Tuning a nanobody against ThiS

The surface in question takes in a helix, a stretch of strand and the nearby loops, where greasy side chains mingle with polar and charged ones. It belongs to the thiamine biosynthesis protein ThiS from Actinobacteria bacterium RBG_13_35_12.

Target sequence: MLRIDLKFAGYFRKFIKEEKEYIKISLENPSTVRDILTNFDIDFRKIKVKPIIIVNGHVYSLDYVVKDGDEVILMNMMSGG

Starting nanobody: QVQLQESGGGLVQAGGSLRVSCAASGRNSNLKAMAWFRQAPGKEREFLAAMKIHNVRVYGDSVRGRFTISRDYAKNSVDLQLDGLRPEDTAVYYCAASRKTGKGLSSSDLEYWGQGTQVTVSS

Structure prediction before any mutation:
């Protein structure tokens, strides 16, 4: 059983209505952040911003496989280009 | 239509445990989420936990570590184990479900609701 904390920040705050710092998620198997997010009705093909994942202060893509105890932040990349 | 029936409520002493169950019947093959909420007198309905696709389990902050959501595939039910109960946990516990994965944390996103089961915790 993997336990993680997930936070929606920036642009992605709109996909959660609760004023929570983190959402507590339990998983039976290792999963990518992309797979976890299928539970939150996010259609990445329709979103104009680029998502990034911050785990314990490090930047990853949606293909990051979570580990037990991870604190995962989903936010938008602020690109100049 | 999907029909939801809660069971397992009752009176329990503080520090005790209780298991509430939510059985789904009818045309329930498309359910993507089943969730537990509670409502105490004079309070707004509070999210407790949800079972989503791929056995993803989501918990409200106030019950983290005390309540455990699980699925019983044989009974087609979603259960909530209530441990370390306190008088402030006294409430009507509601099962809800949706055919969409949705946000799942807001009562407004759930399509089907059970009648509720009373949990009363004495001091």
């Amino acid at each position: 059983m993997l336990r993680i904390d997930l936070k929606f920040a920036g642009y992605f705050r709109k996909f959660i209505k609760e004023e929570k710092e983190y959402i507590k998620i339990s998983l039976e198997n290792p999963s990518t952040v992309r797979d976890i997010l299928t539970n939150f009705d996010i259609d990445f093909r329709k979103i104009k911003v680029k998502p990034i994942i911050i785990v314990n202060g490090h930047v990853y893509s949606l293909d990051y496989v979570v580990k037990d105890g991870d604190e995962v932040i989903l936010m938008n990349m602020m690109s100049g280009g | 239509q999907v029909q939801l029936q809660e069971s397992g409520g009752g009176l329990v002493q503080a520090g005790g445990s209780l298991r509430v169950s939510c059985a789904a019947s009818g045309r329930n093959s498309n359910l993507k989420a089943m969730a537990w909420f509670r409502q105490a007198p004079g309070k707004e309905r509070e999210f407790l936990a949800a079972m989503k696709i791929h056995n993803v389990r989501v918990y409200g902050d106030s019950v983290r570590g005390r309540f455990t959501i699980s699925r019983d595939y044989a009974k087609n039910s979603v259960d909530l184990q209530l441990d370390g109960l306190r008088p402030e946990d006294t409430a009507v516990y509601y099962c809800a479900a949706s055919r969409k994965t949705g946000k799942g944390l807001s009562s407004s996103d759930l399509e089907y609701w059970g009648q509720g089961t009373q949990v009363t915790v004495s001091s």

Residues are numbered sequentially along each chain, without antibody conventions. All structures and outcomes here come from a model's predictions, and none is measured in a lab. Each step mutates the nanobody and is compared with the incumbent, the best design so far. The first incumbent is the starting design, which the model cannot place on ThiS with confidence.

Step 1. What happens when arginine 57, in the CDR2 loop, goes to serine? Result: the variant scores below the incumbent. A long, positive side chain becomes a small hydroxyl, but neither design has a reliable pose to explain the difference.

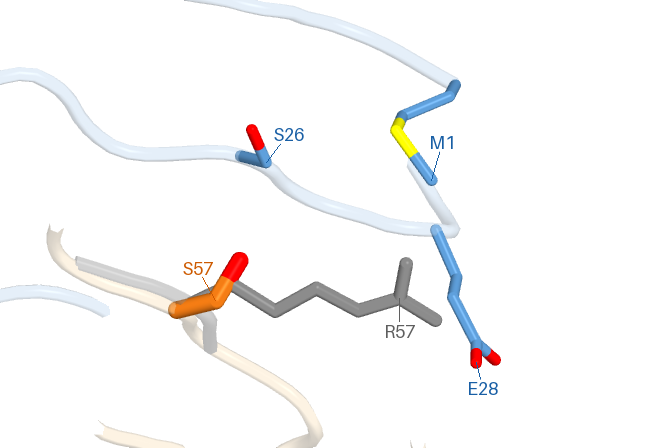
Arginine 57 to serine near target Met1, Ser26 and Glu28, with the old side chain gray, the new one orange and the target's residues blue. Each close-up shows one of several predicted models, with close polar atoms joined by dashes; some don't hold up in repeat predictions, and the text doesn't count them.

Step 2. How does lysine 52 to threonine, also in CDR2, fare? Result: it is predicted to weaken binding. Threonine is shorter and uncharged, and the binding mode stays unresolved.

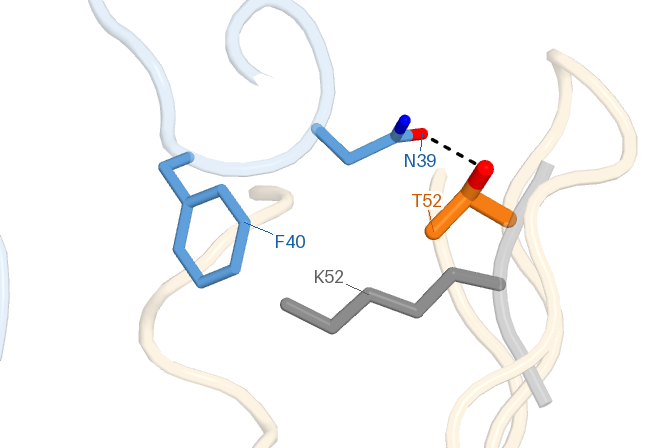
Lysine 52 to threonine, with target Asn39 and Phe40.

Step 3. What about asparagine 55 to leucine, in the same loop? Result: this is expected to be a weaker binder. A polar amide gives way to a hydrocarbon of similar size, with no trustworthy contacts to interpret.

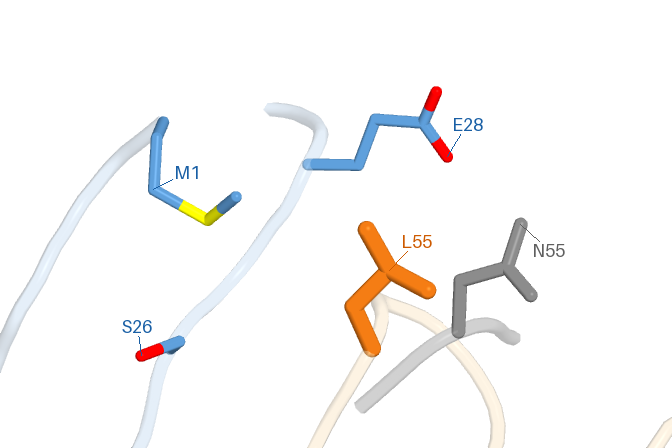
Asparagine 55 to leucine, with target Met1, Ser26 and Glu28.

Step 4. In CDR3, what do glycine 102 to arginine and leucine 105 to methionine do together? Result: the pair is expected to reduce affinity. The pose is still uncertain, and the two effects cannot be separated. The starting design remains the incumbent.

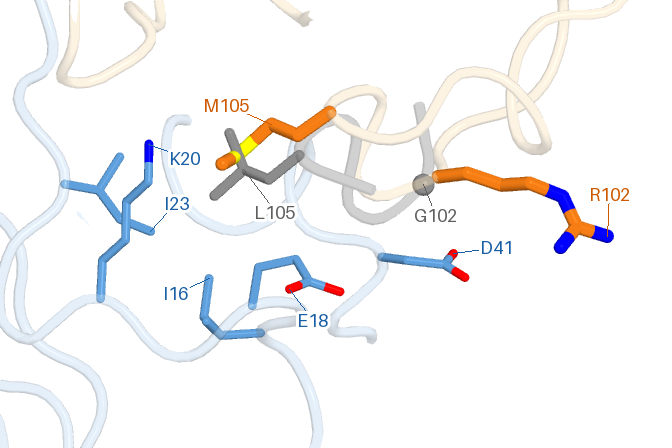
Leucine 105 to methionine and glycine 102 to arginine, with target Ile16, Glu18, Lys20, Ile23 and Asp41.

Step 5. What comes of combining lysine 52 to leucine, histidine 54 to leucine, arginine 57 to methionine and leucine 105 to methionine? Result: the set is predicted to strengthen binding and becomes the incumbent.

A credible pose now emerges. On the target's helix, Asn39 meets the binder's Leu52, and Asp35 meets its Leu54. The binder's Met57 lies against target Met1, Ser26 and Leu27 and forms a backbone hydrogen bond with Ser26, while its Met105 touches target Ile23 and Phe40. Nonpolar side chains plausibly settle against this partly greasy surface more easily than the charged and polar ones did, though no single mutation can take the credit.

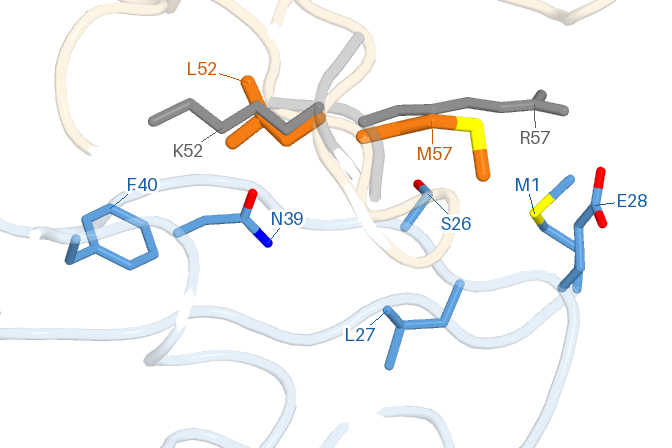
Arginine 57 to methionine and lysine 52 to leucine, with target Met1, Ser26, Leu27, Glu28, Asn39 and Phe40.

Step 6. What does valine 56 to phenylalanine do in CDR2? Result: the variant scores below the incumbent. Valine touches target Leu27, and the ring reaches further, adding Ile25, Ser31, Asp35 and Ile36. But the binder's Leu54 leaves target Asp35, its Met57 leaves Leu27, and its Tyr59 loses a backbone hydrogen bond to Lys24. The extra bulk seems to gain contacts at its neighbours' expense.

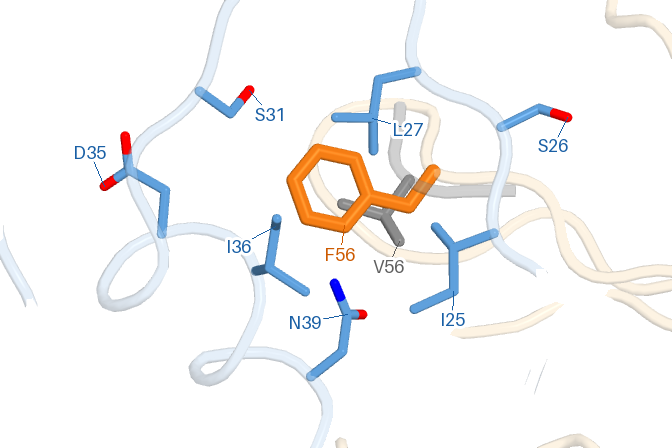
Valine 56 to phenylalanine, with target Ile25, Leu27, Ser31, Asp35 and Ile36.

Step 7. How does methionine 57 to leucine compare? Result: a weaker binder is expected. Methionine's fit against target Met1, Ser26 and Leu27 gives way to an uncertain pose. Both side chains are hydrophobic, so methionine's longer, unbranched shape probably matters.

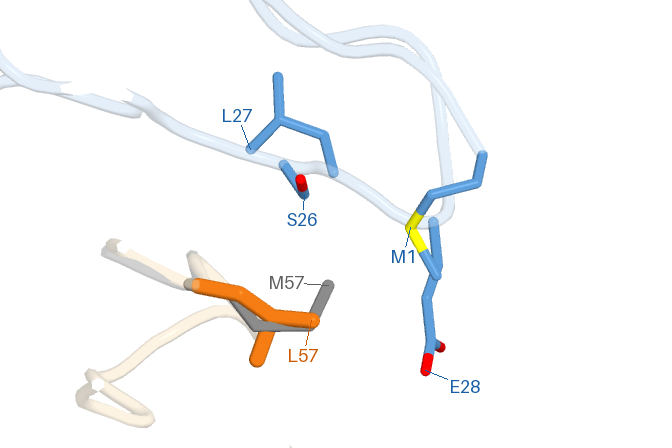
Methionine 57 to leucine, with target Met1, Ser26, Leu27 and Glu28.

Step 8. What follows from isoleucine 53 to histidine plus asparagine 55 to histidine, both in CDR2? Result: the model predicts weaker binding. In the incumbent, Ile53 rests on target Asn39 and hydrogen bonds to it through the backbone, while Asn55 hydrogen bonds to target Glu28. With the two rings the pose is no longer dependable, and either could be responsible.

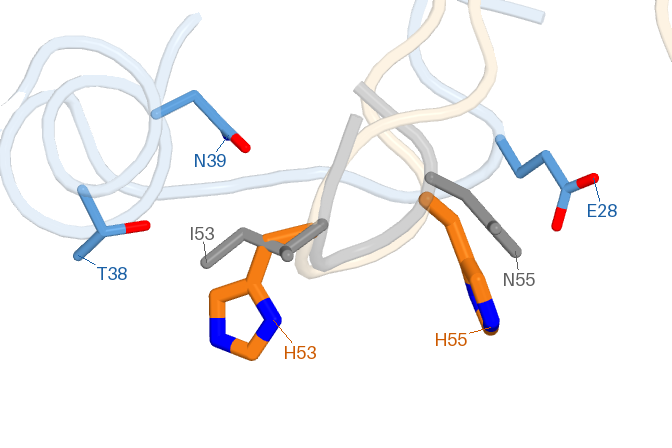
Isoleucine 53 to histidine and asparagine 55 to histidine, with target Glu28, Thr38 and Asn39.

Step 9. What is the effect of methionine 105 to glycine in CDR3? Result: predicted affinity is about unchanged, and the incumbent stays.

Glycine gives up the packing on target Ile23 and Phe40. The binder also loses Gly102's backbone bond to target Asn39 and Asp109's salt bridge to target Lys17. In exchange, its Thr101 and Gly104 hydrogen bond to the Asn39 backbone, and its Lys103 touches target Ile16. The loop appears to find another arrangement that offsets the losses.

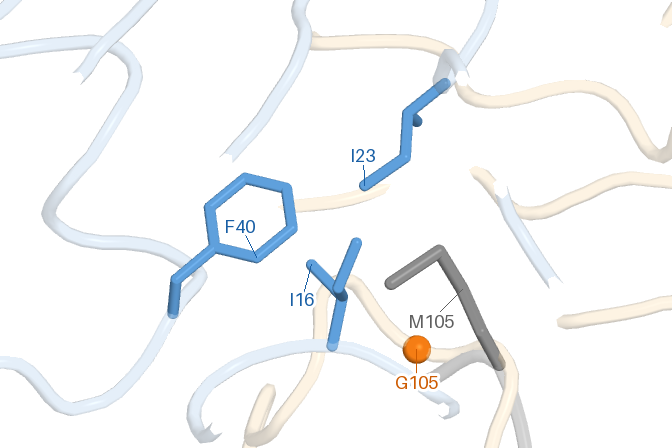
Methionine 105 to glycine, with target Ile16, Ile23 and Phe40.

Step 10. How do asparagine 55 to aspartate, methionine 57 to arginine, threonine 101 to valine and glycine 102 to leucine perform together? Result: they are expected to reduce affinity. No clear pose remains. Aspartate could repel target Glu28, arginine replaces the well-packed methionine, and leucine may constrain a backbone that bonded to target Asn39. Thr101 only grazed the target, but its share is unknown too.

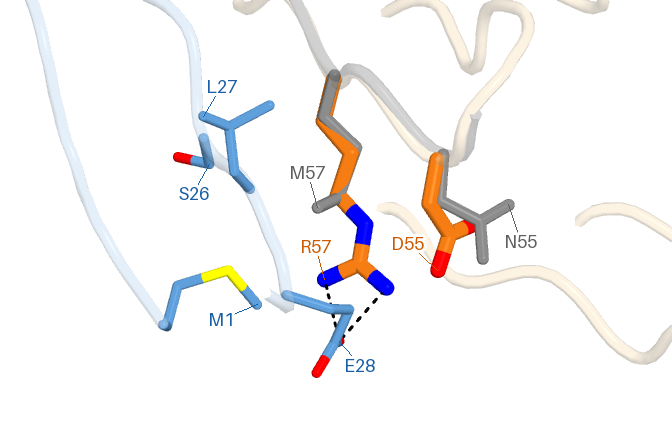
Methionine 57 to arginine and asparagine 55 to aspartate, with target Met1, Ser26, Leu27 and Glu28.

Step 11. What about leucine 54 to valine in CDR2, with aspartate 109 to glutamate in CDR3? Result: the variant scores far below the incumbent. Leu54 lay against target Asp35, and Asp109 formed a salt bridge with target Lys17. The mutations preserve chemical character, yet the model can no longer place the binder firmly. Side-chain length may matter at one or both sites.

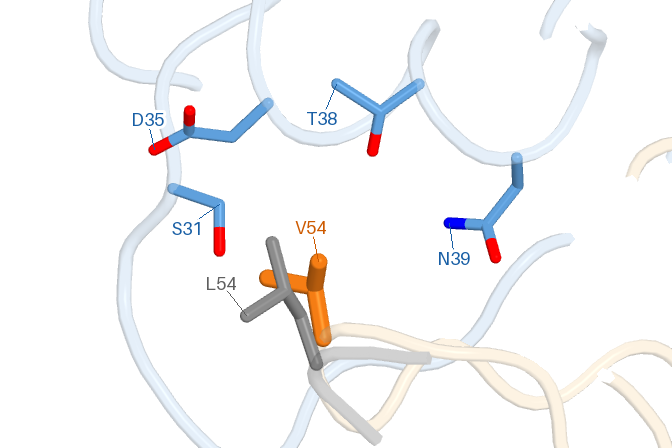
Leucine 54 to valine, with target Ser31, Asp35, Thr38 and Asn39.

Step 12. What do asparagine 55 to valine and valine 58 to tyrosine bring to CDR2? Result: binding is predicted to weaken sharply, and the pose becomes doubtful. Valine cannot make asparagine's side-chain hydrogen bond to target Glu28, and tyrosine may be too large where Val58 met target Ile23.

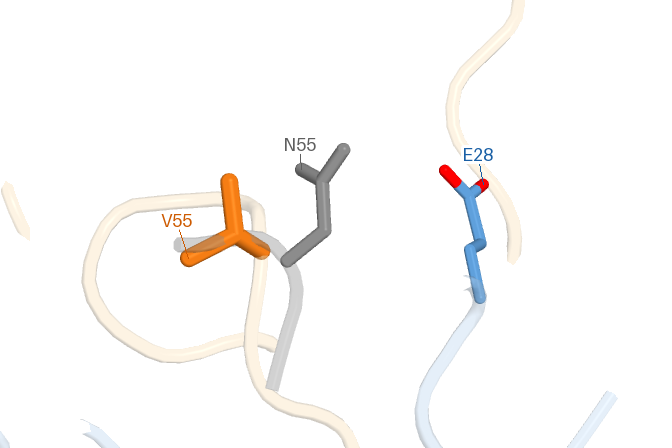
Asparagine 55 to valine beside target Glu28, with the variant laid onto the earlier design's pose.

Step 13. How does glycine 104 to phenylalanine, in CDR3, turn out? Result: it is expected to enhance affinity, making a new incumbent. Glycine had no lasting contact, whereas the ring settles against target Phe40, taking over that contact from the binder's Met105. Burying one aromatic side chain against another likely explains the gain.

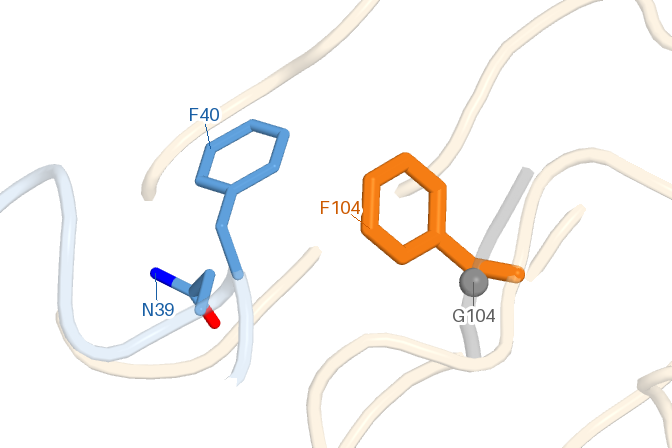
Glycine 104 to phenylalanine, with target Asn39 and Phe40.

Step 14. What happens with isoleucine 53 to arginine in CDR2 and lysine 103 to asparagine in CDR3? Result: this is expected to be a stronger binder, and it takes over as incumbent.

Arg53 trades isoleucine's packing on the helix for a hydrogen bond to target Thr38, keeping the backbone bond to Asn39. The binder's Lys103 sat close to target Lys17, positive beside positive, while neutral Asn103 rests against it. The new bond, relief of repulsion, or both could account for the improvement.

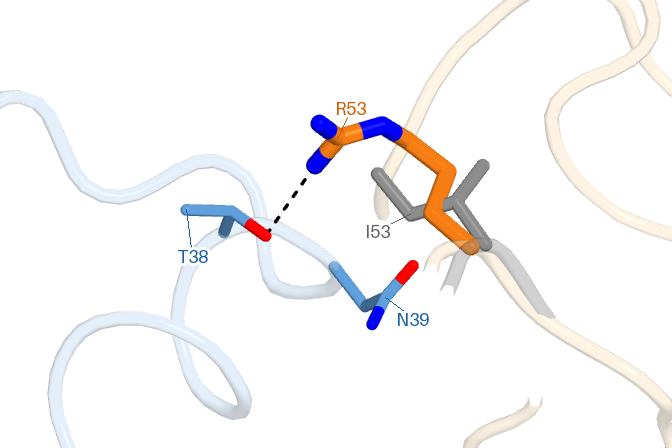
Isoleucine 53 to arginine, with target Thr38 and Asn39.

Step 15. What is the outcome of arginine 53 to glutamine, leucine 54 to valine, methionine 57 to asparagine and asparagine 103 to phenylalanine? Result: a much weaker binder is expected. The replaced residues engaged the target's helix, its strand and its Lys17, and the variant has no convincing pose. Valine at 54 also featured in the large drop at step 11, but it never appears alone.

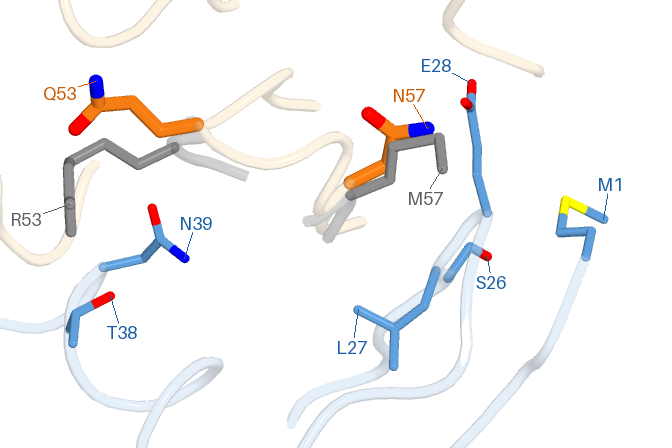
Methionine 57 to asparagine and arginine 53 to glutamine, with target Met1, Ser26, Leu27, Thr38 and Asn39.

Step 16. What does glycine 102 to arginine do by itself? Result: it is expected to reduce affinity greatly. Glycine's backbone hydrogen bond to target Asn39 disappears, and arginine only brushes Asn39 and Asp41. The binder's Asn55 regains contact with target Glu28, including a hydrogen bond, without making up the loss. Glycine probably permits a close approach that larger residues hinder, which fits steps 4 and 10 as well.

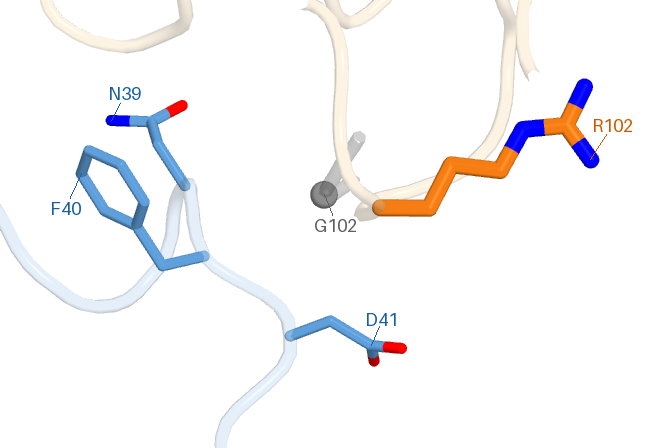
Glycine 102 to arginine, with target Asn39, Phe40 and Asp41.

The best design is the one from step 14, which also carries the mutations of steps 5 and 13. It scores far above the start, and its interface is predicted with confidence.

Final nanobody: QVQLQESGGGLVQAGGSLRVSCAASGRNSNLKAMAWFRQAPGKEREFLAAMLRLNVMVYGDSVRGRFTISRDYAKNSVDLQLDGLRPEDTAVYYCAASRKTGNFMSSSDLEYWGQGTQVTVSS

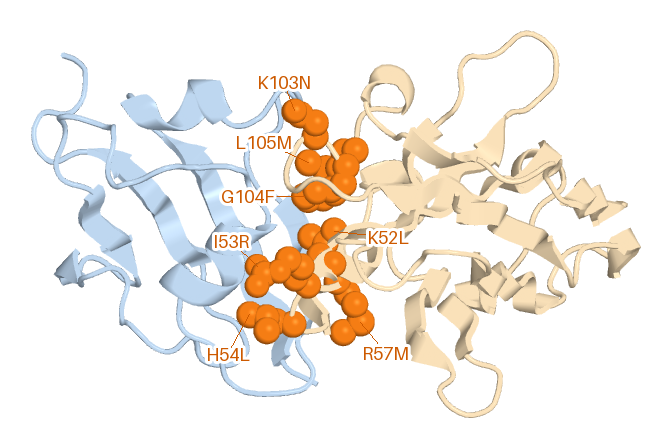
The final complex, with ThiS pale blue, the nanobody pale orange and the side chains that differ from the start as orange spheres.

So what does this target want? Along its strand, the predictions favor a flexible methionine at binder position 57 and compact valines at 56 and 58, with the backbones of Met57 and Tyr59 bonded to target Ser26 and Lys24. At the helix, they favor a combination of leucines at binder positions 52 and 54 with Arg53, which bonds to target Thr38 and Asn39.

In CDR3, they favor glycine at 102 for its backbone bond to target Asn39, and an aromatic ring at 104 against target Phe40. Beside target Lys17, the preferred design has neutral Asn103 and a salt bridge from Asp109. The binder's Met105 touches target Glu18 and Ile23, but looked dispensable in an earlier design.

The clearest things to avoid are a bulky ring at binder position 56, branched leucine at 57 and a large side chain at 102. Shortening Leu54, replacing Asn55 or putting positive charge beside target Lys17 also looks unfavorable in the predictions, though that evidence rests mostly on combined mutations.